Student: The target is TsaB, the type 1 dimerization subunit of the tRNA (adenosine(37)-N6)-threonylcarbamoyltransferase complex, from the Terrabacteria group.

Target sequence: MRILAIETATSLGSVALLQDGDPVAVITEFVPRRHLEWLAPALRQLLETTGWTVAQVEAVAVSTGPGSFTSLRIGIATAITWARAKGIPAAGVPTLDAVALGTHAAGLVCAMLDVRRGEVAGALYTRDGSIHRIMDDIVGPVAHVVERLPAGPLTFSGDALARYADAVTAMRPDAVLAPRAQWSPTAVSVGRLGWDRLARGEQDDLYRLWPIYARAPVDQA

Starting nanobody sequence: DVQLVESGGGLVQAGGSLRLSCAASGFTFSLNDMYWGRQAPGKGREWVSGINLFGTRKAYASSVKGRFTISRDNAKNTLYLQMNNLKPEDTALYYCVKERVDDDYYIPGRPISYYWGQGTQVTVSS

Backbone model:
């Protein structure tokens, strides 16, 4: 199965082509506030490098958040537009799942993203070559997330460590912090996780990946 | 400052047509999904239609589907609503609407707030 993967949750934009879950080509670039003008050229270059045609892409995987709202909208809208135009399935991938898969540590992994305004989004996984989520996303101050984690050996990853590594270490002196190179979600991880779902016959309703309707009127808020 | 300025409303007989426009400024229009909402006399606000940033996906409330067409011109920072076969129950103040998310992180499941324009009145006589 030939999969196109799109990851635009952070300033590190990433696109990949995968065959049967294995990466064939990857473009990763630091593109703060430039995802829109970057994405289409990056996708064209990816296809040119591999010699794949648009018609040879059989599915699309895309990260669905948490992430920068504008950059996620661009990536998800591109994935939906591609999937609709070609009549192919799409799979959404939680951003924290992609961070956890990209963290090369065995055992328990806490993936945490800095979601701004003094908050992080965190989730807990077991990792043994693949990931298994064992906790729903928790959003709040870093102490709030860390307090809910089990005792014992634990690797932390994700871009929240750029701001909160000292706080994590103070609360858990035995914490292992993943290398900075492993903190960002990548399209390779998104593509692998999307392929795992698609190989099981799972896919997402394109309309529900990113709804385009206003919520109920303000007098109901 | 986000500004959403609606125009094109007026008085029209049932079965008639109007085209609403929304001039947008103070944000990057081409990076935003856009919406039309309305508020009938004595009722709450309701959504009418939405369009994604590329103009490739559109949604409509069931009450207007097949009669209303949303569109956008990203080069002109303008949102449109073509309203055909108007009915008296379409009488409302019509608003251009965008999500309040420009500098924010998207967190799945967390509520989103909105910017609403001043509105343009549409009155459909029987």
């Amino acid at each position: 199965m030939r999969i196109l993967a799109i990851e635009t949750a952070t300033s590190l934009g990433s696109v990949a082509l995968l065959q049967d879950g294995d990466p064939v080509a990857v473009i990763t670039e630091f593109v703060p506030r430039r995802h829109l003008e970057w994405l289409a050229p990056a996708l064209r270059q990816l296809l040119e490098t591999t010699g794949w045609t648009v018609a040879q892409v059989e599915a699309v995987a895309v990260s669905t958040g948490p992430g920068s709202f504008t950059s996620l909208r661009i990536g998800i809208a591109t994935a939906i537009t591609w999937a609709r135009a070609k009549g192919i399935p799409a799979a959404g991938v939680p951003t924290l799942d992609a961070v956890a898969l990209g963290t090369h540590a065995a055992g328990l992994v806490c993936a945490m993203l800095d979601v701004r305004r003094g908050e992080v989004a965190g989730a807990l996984y077991t990792r043994d070559g693949s990931i298994h989520r064992i906790m729903d996303d928790i959003v709040g101050p870093v102490a709030h997330v860390v307090e809910r984690l089990p005792a014992g050996p634990l690797t932390f990853s994700g871009d929240a460590l750029a701001r909160y590594a000292d706080a994590v270490t103070a609360m858990r002196p035995d914490a292992v912090l993943a290398p900075r190179a492993q903190w960002s979600p990548t399209a390779v991880s998104v593509g692998r996780l999307g392929w795992d779902r698609l190989a099981r016959g799972e896919q997402d309703d394109l309309y529900r990946l990113w709804p385009i309707y206003a919520r109920a009127p303000v007098d109901q808020a | 400052d986000v500004q959403l300025v609606e125009s094109g409303g007026g008085l029209v007989q049932a079965g008639g047509s109007l085209r609403l426009s929304c001039a947008a400024s103070g944000f990057t229009f081409s990076l935003n999904d856009m919406y039309w909402g309305r508020q009938a006399p004595g009722k709450g606000r309701e959504w009418v239609s939405g369009i994604n940033l590329f103009g490739t996906r559109k949604a409509y409330a069931s009450s207007v589907k097949g009669r209303f067409t949303i569109s956008r011109d990203n080069a002109k920072n303008t949102l449109y609503l073509q309203m055909n076969n108007l009915k008296p129950e379409d009488t409302a103040l019509y608003y251009c609407v965008k999500e309040r998310v420009d500098d924010d992180y998207y967190i799945p499941g967390r509520p989103i707030s909105y910017y609403w324009g001043q509105g343009t009145q549409v009155t459909v006589s029987s």

Tutor: All structures and binding effects here are computed predictions, untested by experiment.

Student: Numbering each chain sequentially and taking the starting nanobody as the reference, would binding remain the same with Tyr106Trp alone?

Tutor: No, it is predicted to decrease. In CDR3, tryptophan keeps tyrosine's backbone hydrogen bond with target Gly67 and its contacts with target Phe69, Leu72 and Trp210. Neighboring binder Tyr105 loses target Pro66, however, so the larger ring may disturb the loop's fit.

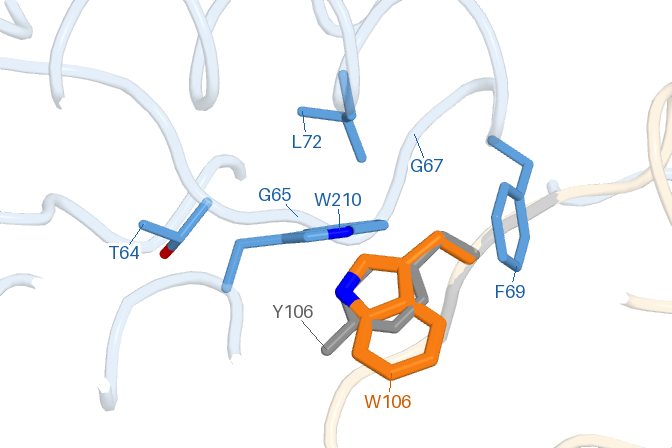
Tyr106Trp, with the old side chain gray, the new one orange, and target residues including Phe69, Leu72 and Trp210 blue. Only one of the repeated predictions is pictured each time, with dashes for its possible hydrogen bonds; only those that persist from model to model count as bonds in the text.

Student: Does Ala59Tyr make the binder stick better?

Tutor: No, it makes predicted binding worse. This CDR2 alanine rests against target Ile212, whereas tyrosine meets target Pro217 instead. The ring may be awkward to accommodate, though the contacts alone do not explain the loss.

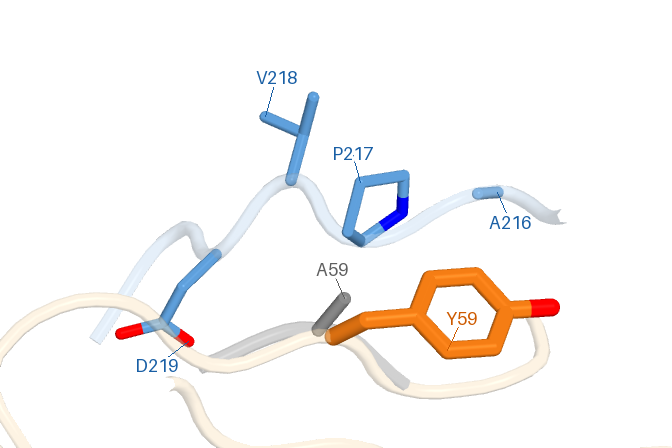
Ala59Tyr near target Ala216, Pro217, Val218 and Asp219, with the old binder overlaid on the new pose.

Student: Tighter or looser binding after Asn32Trp?

Tutor: Looser, in the model. The CDR1 asparagine only grazes target Arg73. Tryptophan reaches target Phe69, but binder Ala59 loses target Ile212. Added bulk in one place may compromise the fit in another.

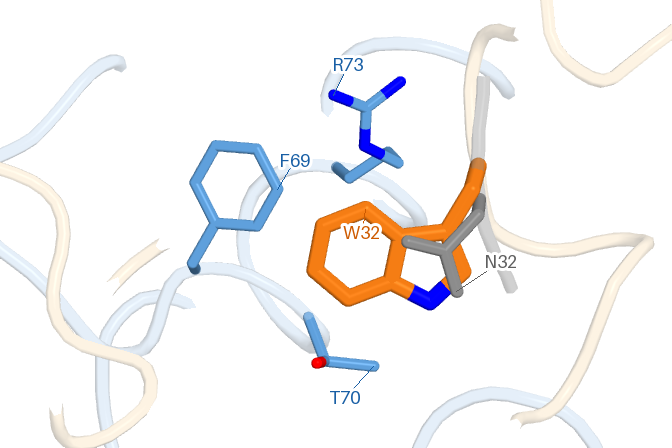
Asn32Trp beside target Phe69, Thr70 and Arg73.

Student: Does the Tyr106Pro variant lose or gain affinity relative to the reference?

Tutor: It loses a great deal of predicted affinity. Proline has no backbone NH to donate, and the hydrogen bond with target Gly67 disappears. Of the target residues that surround the tyrosine, Phe69 stays in contact while Leu72 and Trp210 do not. The whole binder also shifts, suggesting that this position helps anchor CDR3.

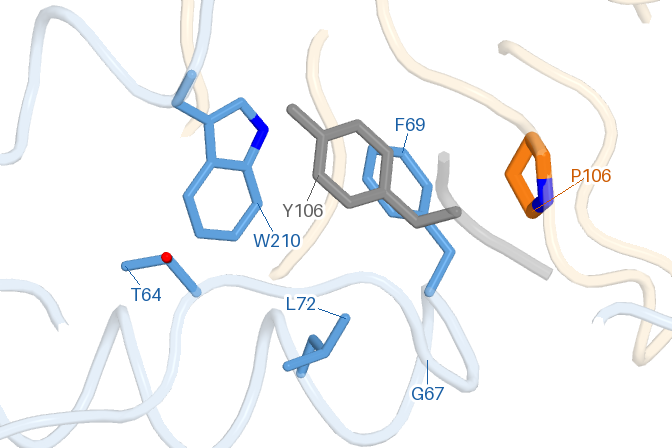
Tyr106Pro with target Gly67, Phe69, Leu72 and Trp210.

Student: If the binder carried Tyr106Ile, would binding get stronger?

Tutor: No, it is expected to weaken sharply. Isoleucine preserves the backbone bond to target Gly67 and still touches target Phe69 and Leu72, but exchanges Trp210 for Arg73. A short, branched side chain is probably a poor substitute for a flat ring among these aromatic neighbors.

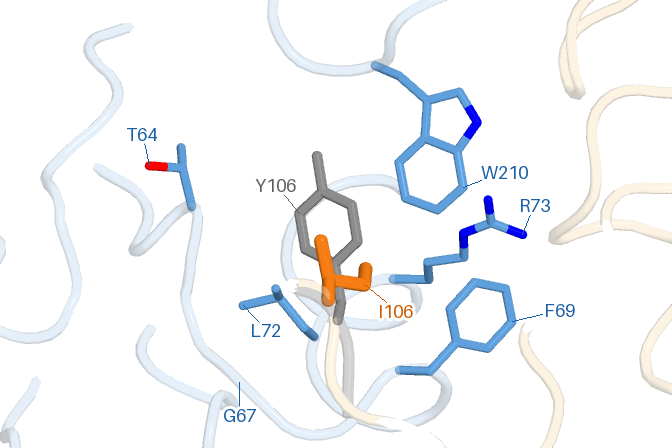
Tyr106Ile with target Gly67, Phe69, Leu72, Arg73 and Trp210.

Student: Tell me whether Ala59Leu leaves binding better or worse than the reference.

Tutor: Neither; predicted binding looks about equal. Leucine gives up target Ile212 and lies against target Tyr207 and Tyr213, plausibly an even trade of hydrophobic contacts. The reference keeps alanine.

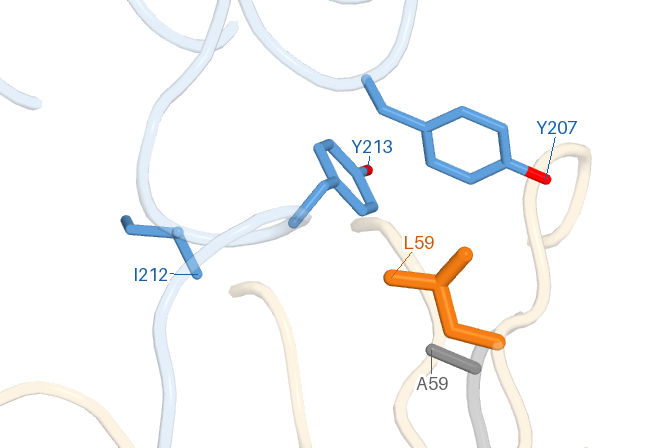
Ala59Leu near target Tyr207, Ile212 and Tyr213.

Student: If Tyr114Ile were the only difference, would binding remain the same?

Tutor: No, the prediction is a large decrease. This CDR3 tyrosine merely brushes target Tyr213, while isoleucine contacts target Pro217, Val218 and Asp219. Those added contacts do not explain the loss. Tyrosine may support the loop's own shape.

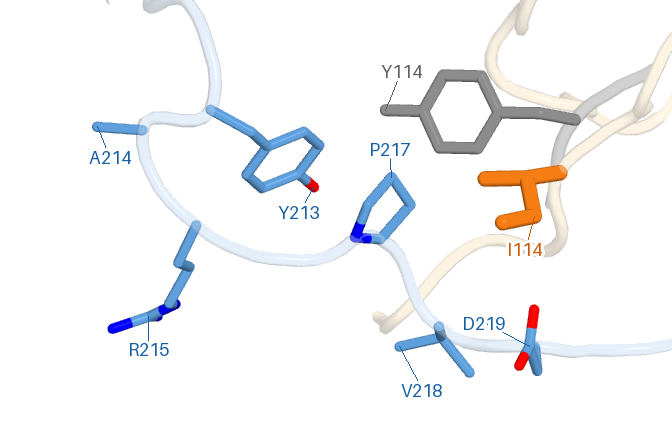
Tyr114Ile with target Tyr213, Pro217, Val218 and Asp219.

Student: Does Glu99Pro improve the binder's hold?

Tutor: No, modeled binding worsens. Both residues touch target Phe69 from CDR3, but proline cannot form glutamate's salt bridge with target Arg73. The backbone of binder Leu31 also loses its hydrogen bond to that arginine, so leaving it with fewer partners is a likely cost.

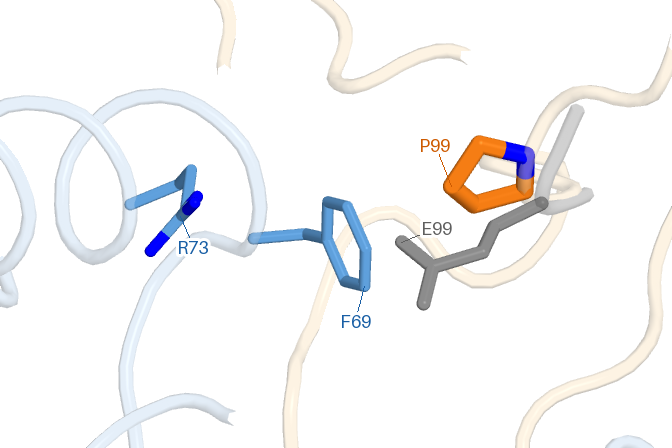
Glu99Pro beside target Phe69 and Arg73.

Student: Tighter or looser after Tyr105Gly?

Tutor: Much looser, by prediction. This CDR3 tyrosine lies across target Pro66, Gly67, Ser68, Val115 and Arg116. Glycine makes only glancing contact there, and the binder changes position. Removing the side chain probably both leaves a gap and makes the loop more flexible.

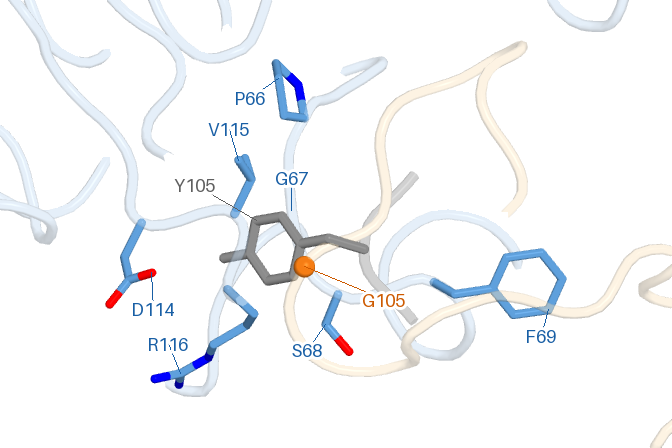
Tyr105Gly with target Pro66, Gly67, Ser68, Val115 and Arg116.

Student: Does the Tyr106Leu variant lose or gain affinity?

Tutor: It loses heavily in the prediction. Leucine retains the backbone bond to target Gly67 and contact with target Phe69 and Leu72, but not Trp210. Binder Leu31 also parts from target Leu36 and Thr70. As with isoleucine, being hydrophobic seems insufficient without the ring's shape.

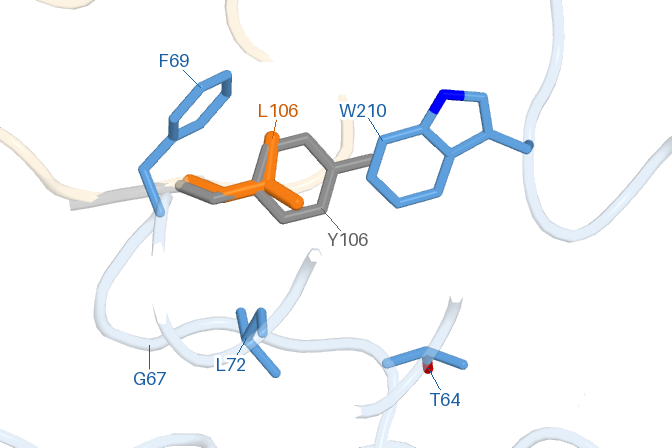
Tyr106Leu with target Gly67, Phe69, Leu72 and Trp210.

Student: If the binder carried Tyr35Ser, would binding get stronger?

Tutor: No, it is predicted to weaken instead. The CDR1 tyrosine sits against target Ile212 and Tyr213, whereas serine scarcely reaches Tyr213. Binder Ala59 loses target Ile212 too. Serine is probably too small and polar to cover this patch.

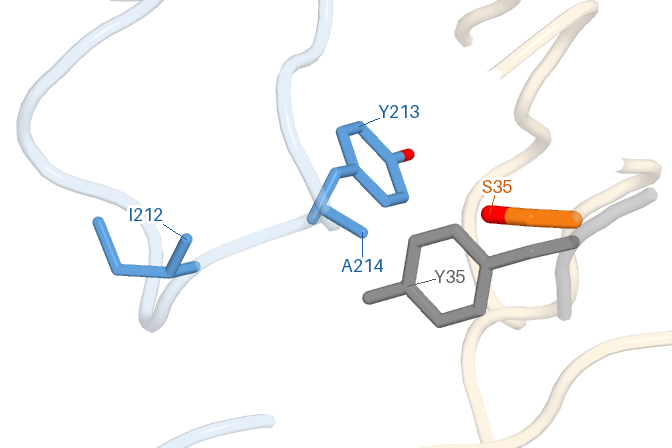
Tyr35Ser near target Ile212, Tyr213 and Ala214.

Student: Does Tyr105Asp leave binding better or worse than the reference?

Tutor: Neither; computed binding is about equal, so tyrosine stays. Aspartate loses target Pro66 and Ser68 but holds on to Gly67, Val115 and Arg116. Its negative charge may suit the nearby arginine, although no salt bridge appears. Taken with glycine, this suggests the position needs a side chain, but not necessarily a ring.

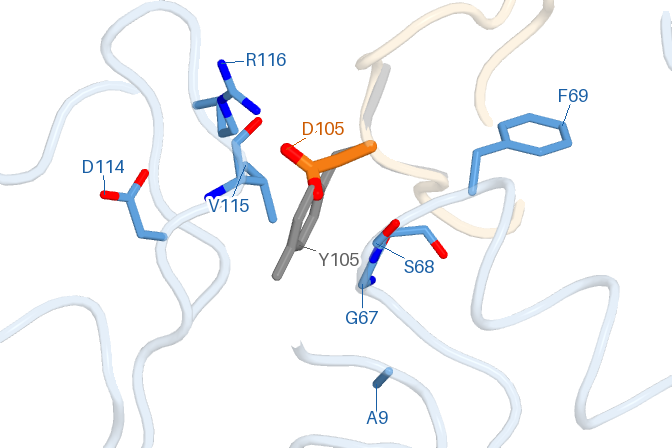
Tyr105Asp with target Gly67, Ser68, Val115 and Arg116.

Student: With Ser30Lys as the only replacement, would binding remain the same?

Tutor: No, it is predicted to increase. The CDR1 serine has no consistent contact with the target, while lysine reaches target Leu36, presumably using the nonpolar part of its long side chain. Binder Phe54, Thr56 and Asp104 also gain packing against target Thr78, Thr81 and Phe69, respectively, so the benefit may be spread across the interface. This variant becomes the reference.

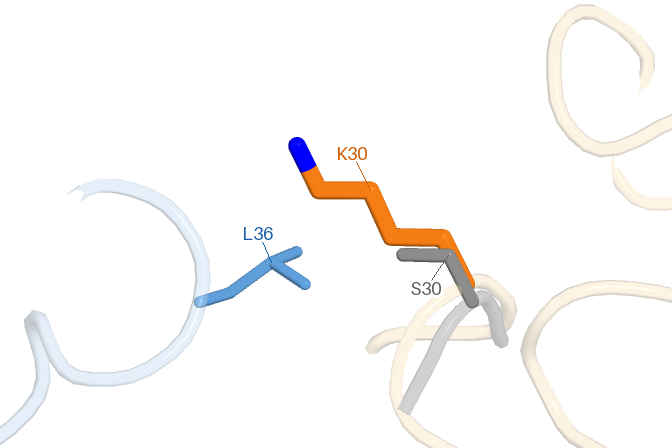
Ser30Lys beside target Leu36.

Student: Does adding Arg57Phe make the binder stick better?

Tutor: Yes, it improves predicted binding. The CDR2 arginine contacts target Ile80, Arg84 and Tyr207, placing its positive charge close to that of Arg84. Phenylalanine keeps these contacts and adds target Leu206 and Trp210. Relief of repulsion and better hydrophobic packing may both contribute. The reference now carries Lys30 and Phe57.

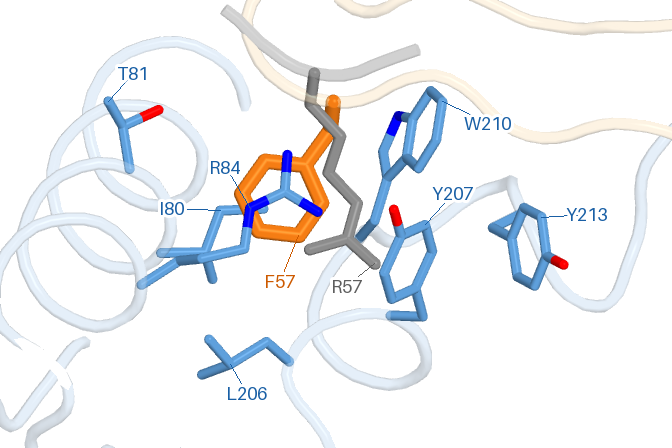
Arg57Phe with target Ile80, Arg84, Leu206, Tyr207 and Trp210.

Student: Tighter or looser after Tyr106Phe?

Tutor: Neither, really, in the model. Phenylalanine keeps the backbone bond to target Gly67 and the packing against target Phe69 and Leu72, and also touches target Ile212. The ring appears to matter more than the hydroxyl. The reference retains tyrosine.

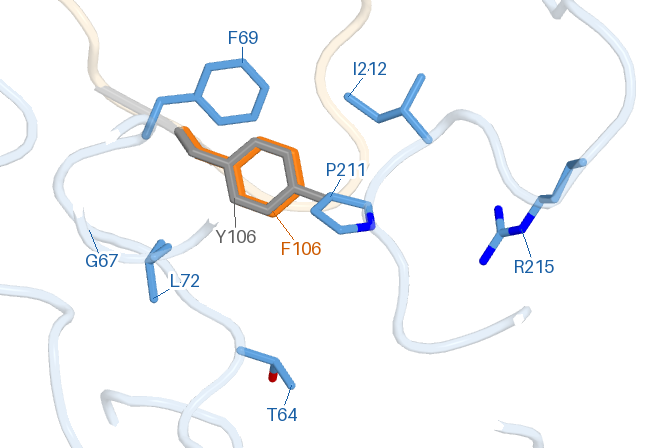
Tyr106Phe with target Gly67, Phe69, Leu72 and Ile212.

Student: Does the Tyr35Phe variant lose or gain affinity relative to the reference?

Tutor: Neither gain nor loss is predicted, and tyrosine stays. In the current reference it touches target Ile212 and Ala216, while phenylalanine keeps only Ile212. Set beside the serine result, this suggests that covering Ile212 with a ring is the useful feature.

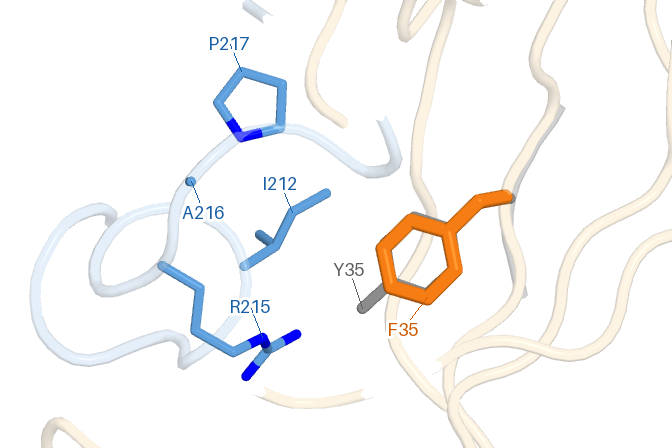
Tyr35Phe near target Ile212, Arg215, Ala216 and Pro217.

Student: If the binder carried Asp102Glu, would binding get stronger?

Tutor: No, it is expected to stay about the same. Either acidic residue at this CDR3 position lies against target Arg117 and forms a salt bridge with it. The extra length seems to add nothing, so aspartate remains.

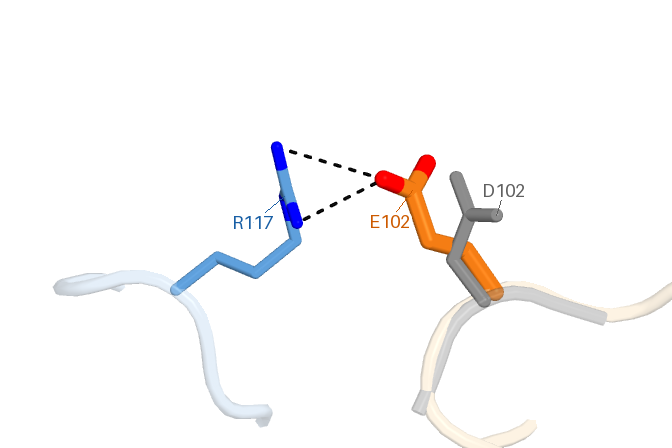
Asp102Glu beside target Arg117.

Student: Which design comes out best overall?

Tutor: The one carrying Ser30Lys and Arg57Phe. It is predicted to bind far better than the starting nanobody, and its interface is modeled with confidence.

Final sequence: DVQLVESGGGLVQAGGSLRLSCAASGFTFKLNDMYWGRQAPGKGREWVSGINLFGTFKAYASSVKGRFTISRDNAKNTLYLQMNNLKPEDTALYYCVKERVDDDYYIPGRPISYYWGQGTQVTVSS

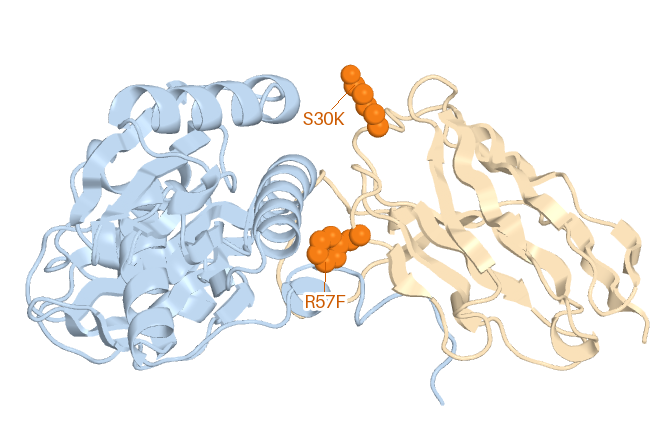
The whole final complex, with the target pale blue, the binder pale orange, and binder Lys30 and Phe57 side chains as orange spheres.

Student: What does this target want from a binder?

Tutor: The predictions favor a CDR3 fitted closely to the target loop around Gly67 and Phe69. Binder position 106 does best with tyrosine or phenylalanine and an intact backbone hydrogen bond. Position 105 needs a side chain that reaches target Val115 and Arg116, with tyrosine and aspartate serving about equally.

Elsewhere on the binder, they favor tyrosine or phenylalanine at 35 over target Ile212, lysine at 30 reaching target Leu36, and phenylalanine at 57 in the hydrophobic patch beside target Arg84. Acidic residues complement the target's arginines: binder Asp33 and Glu99 pair with Arg73, and either acid at 102 pairs with Arg117.

The predictions argue against arginine at 57, proline at 99, and stripping position 35 to serine or 105 to glycine. They also disfavor proline, aliphatic side chains or tryptophan at 106, and large rings at 32 or 59. Binder Tyr114 is worth keeping, since isoleucine there touches more of the target yet is predicted to bind much less well.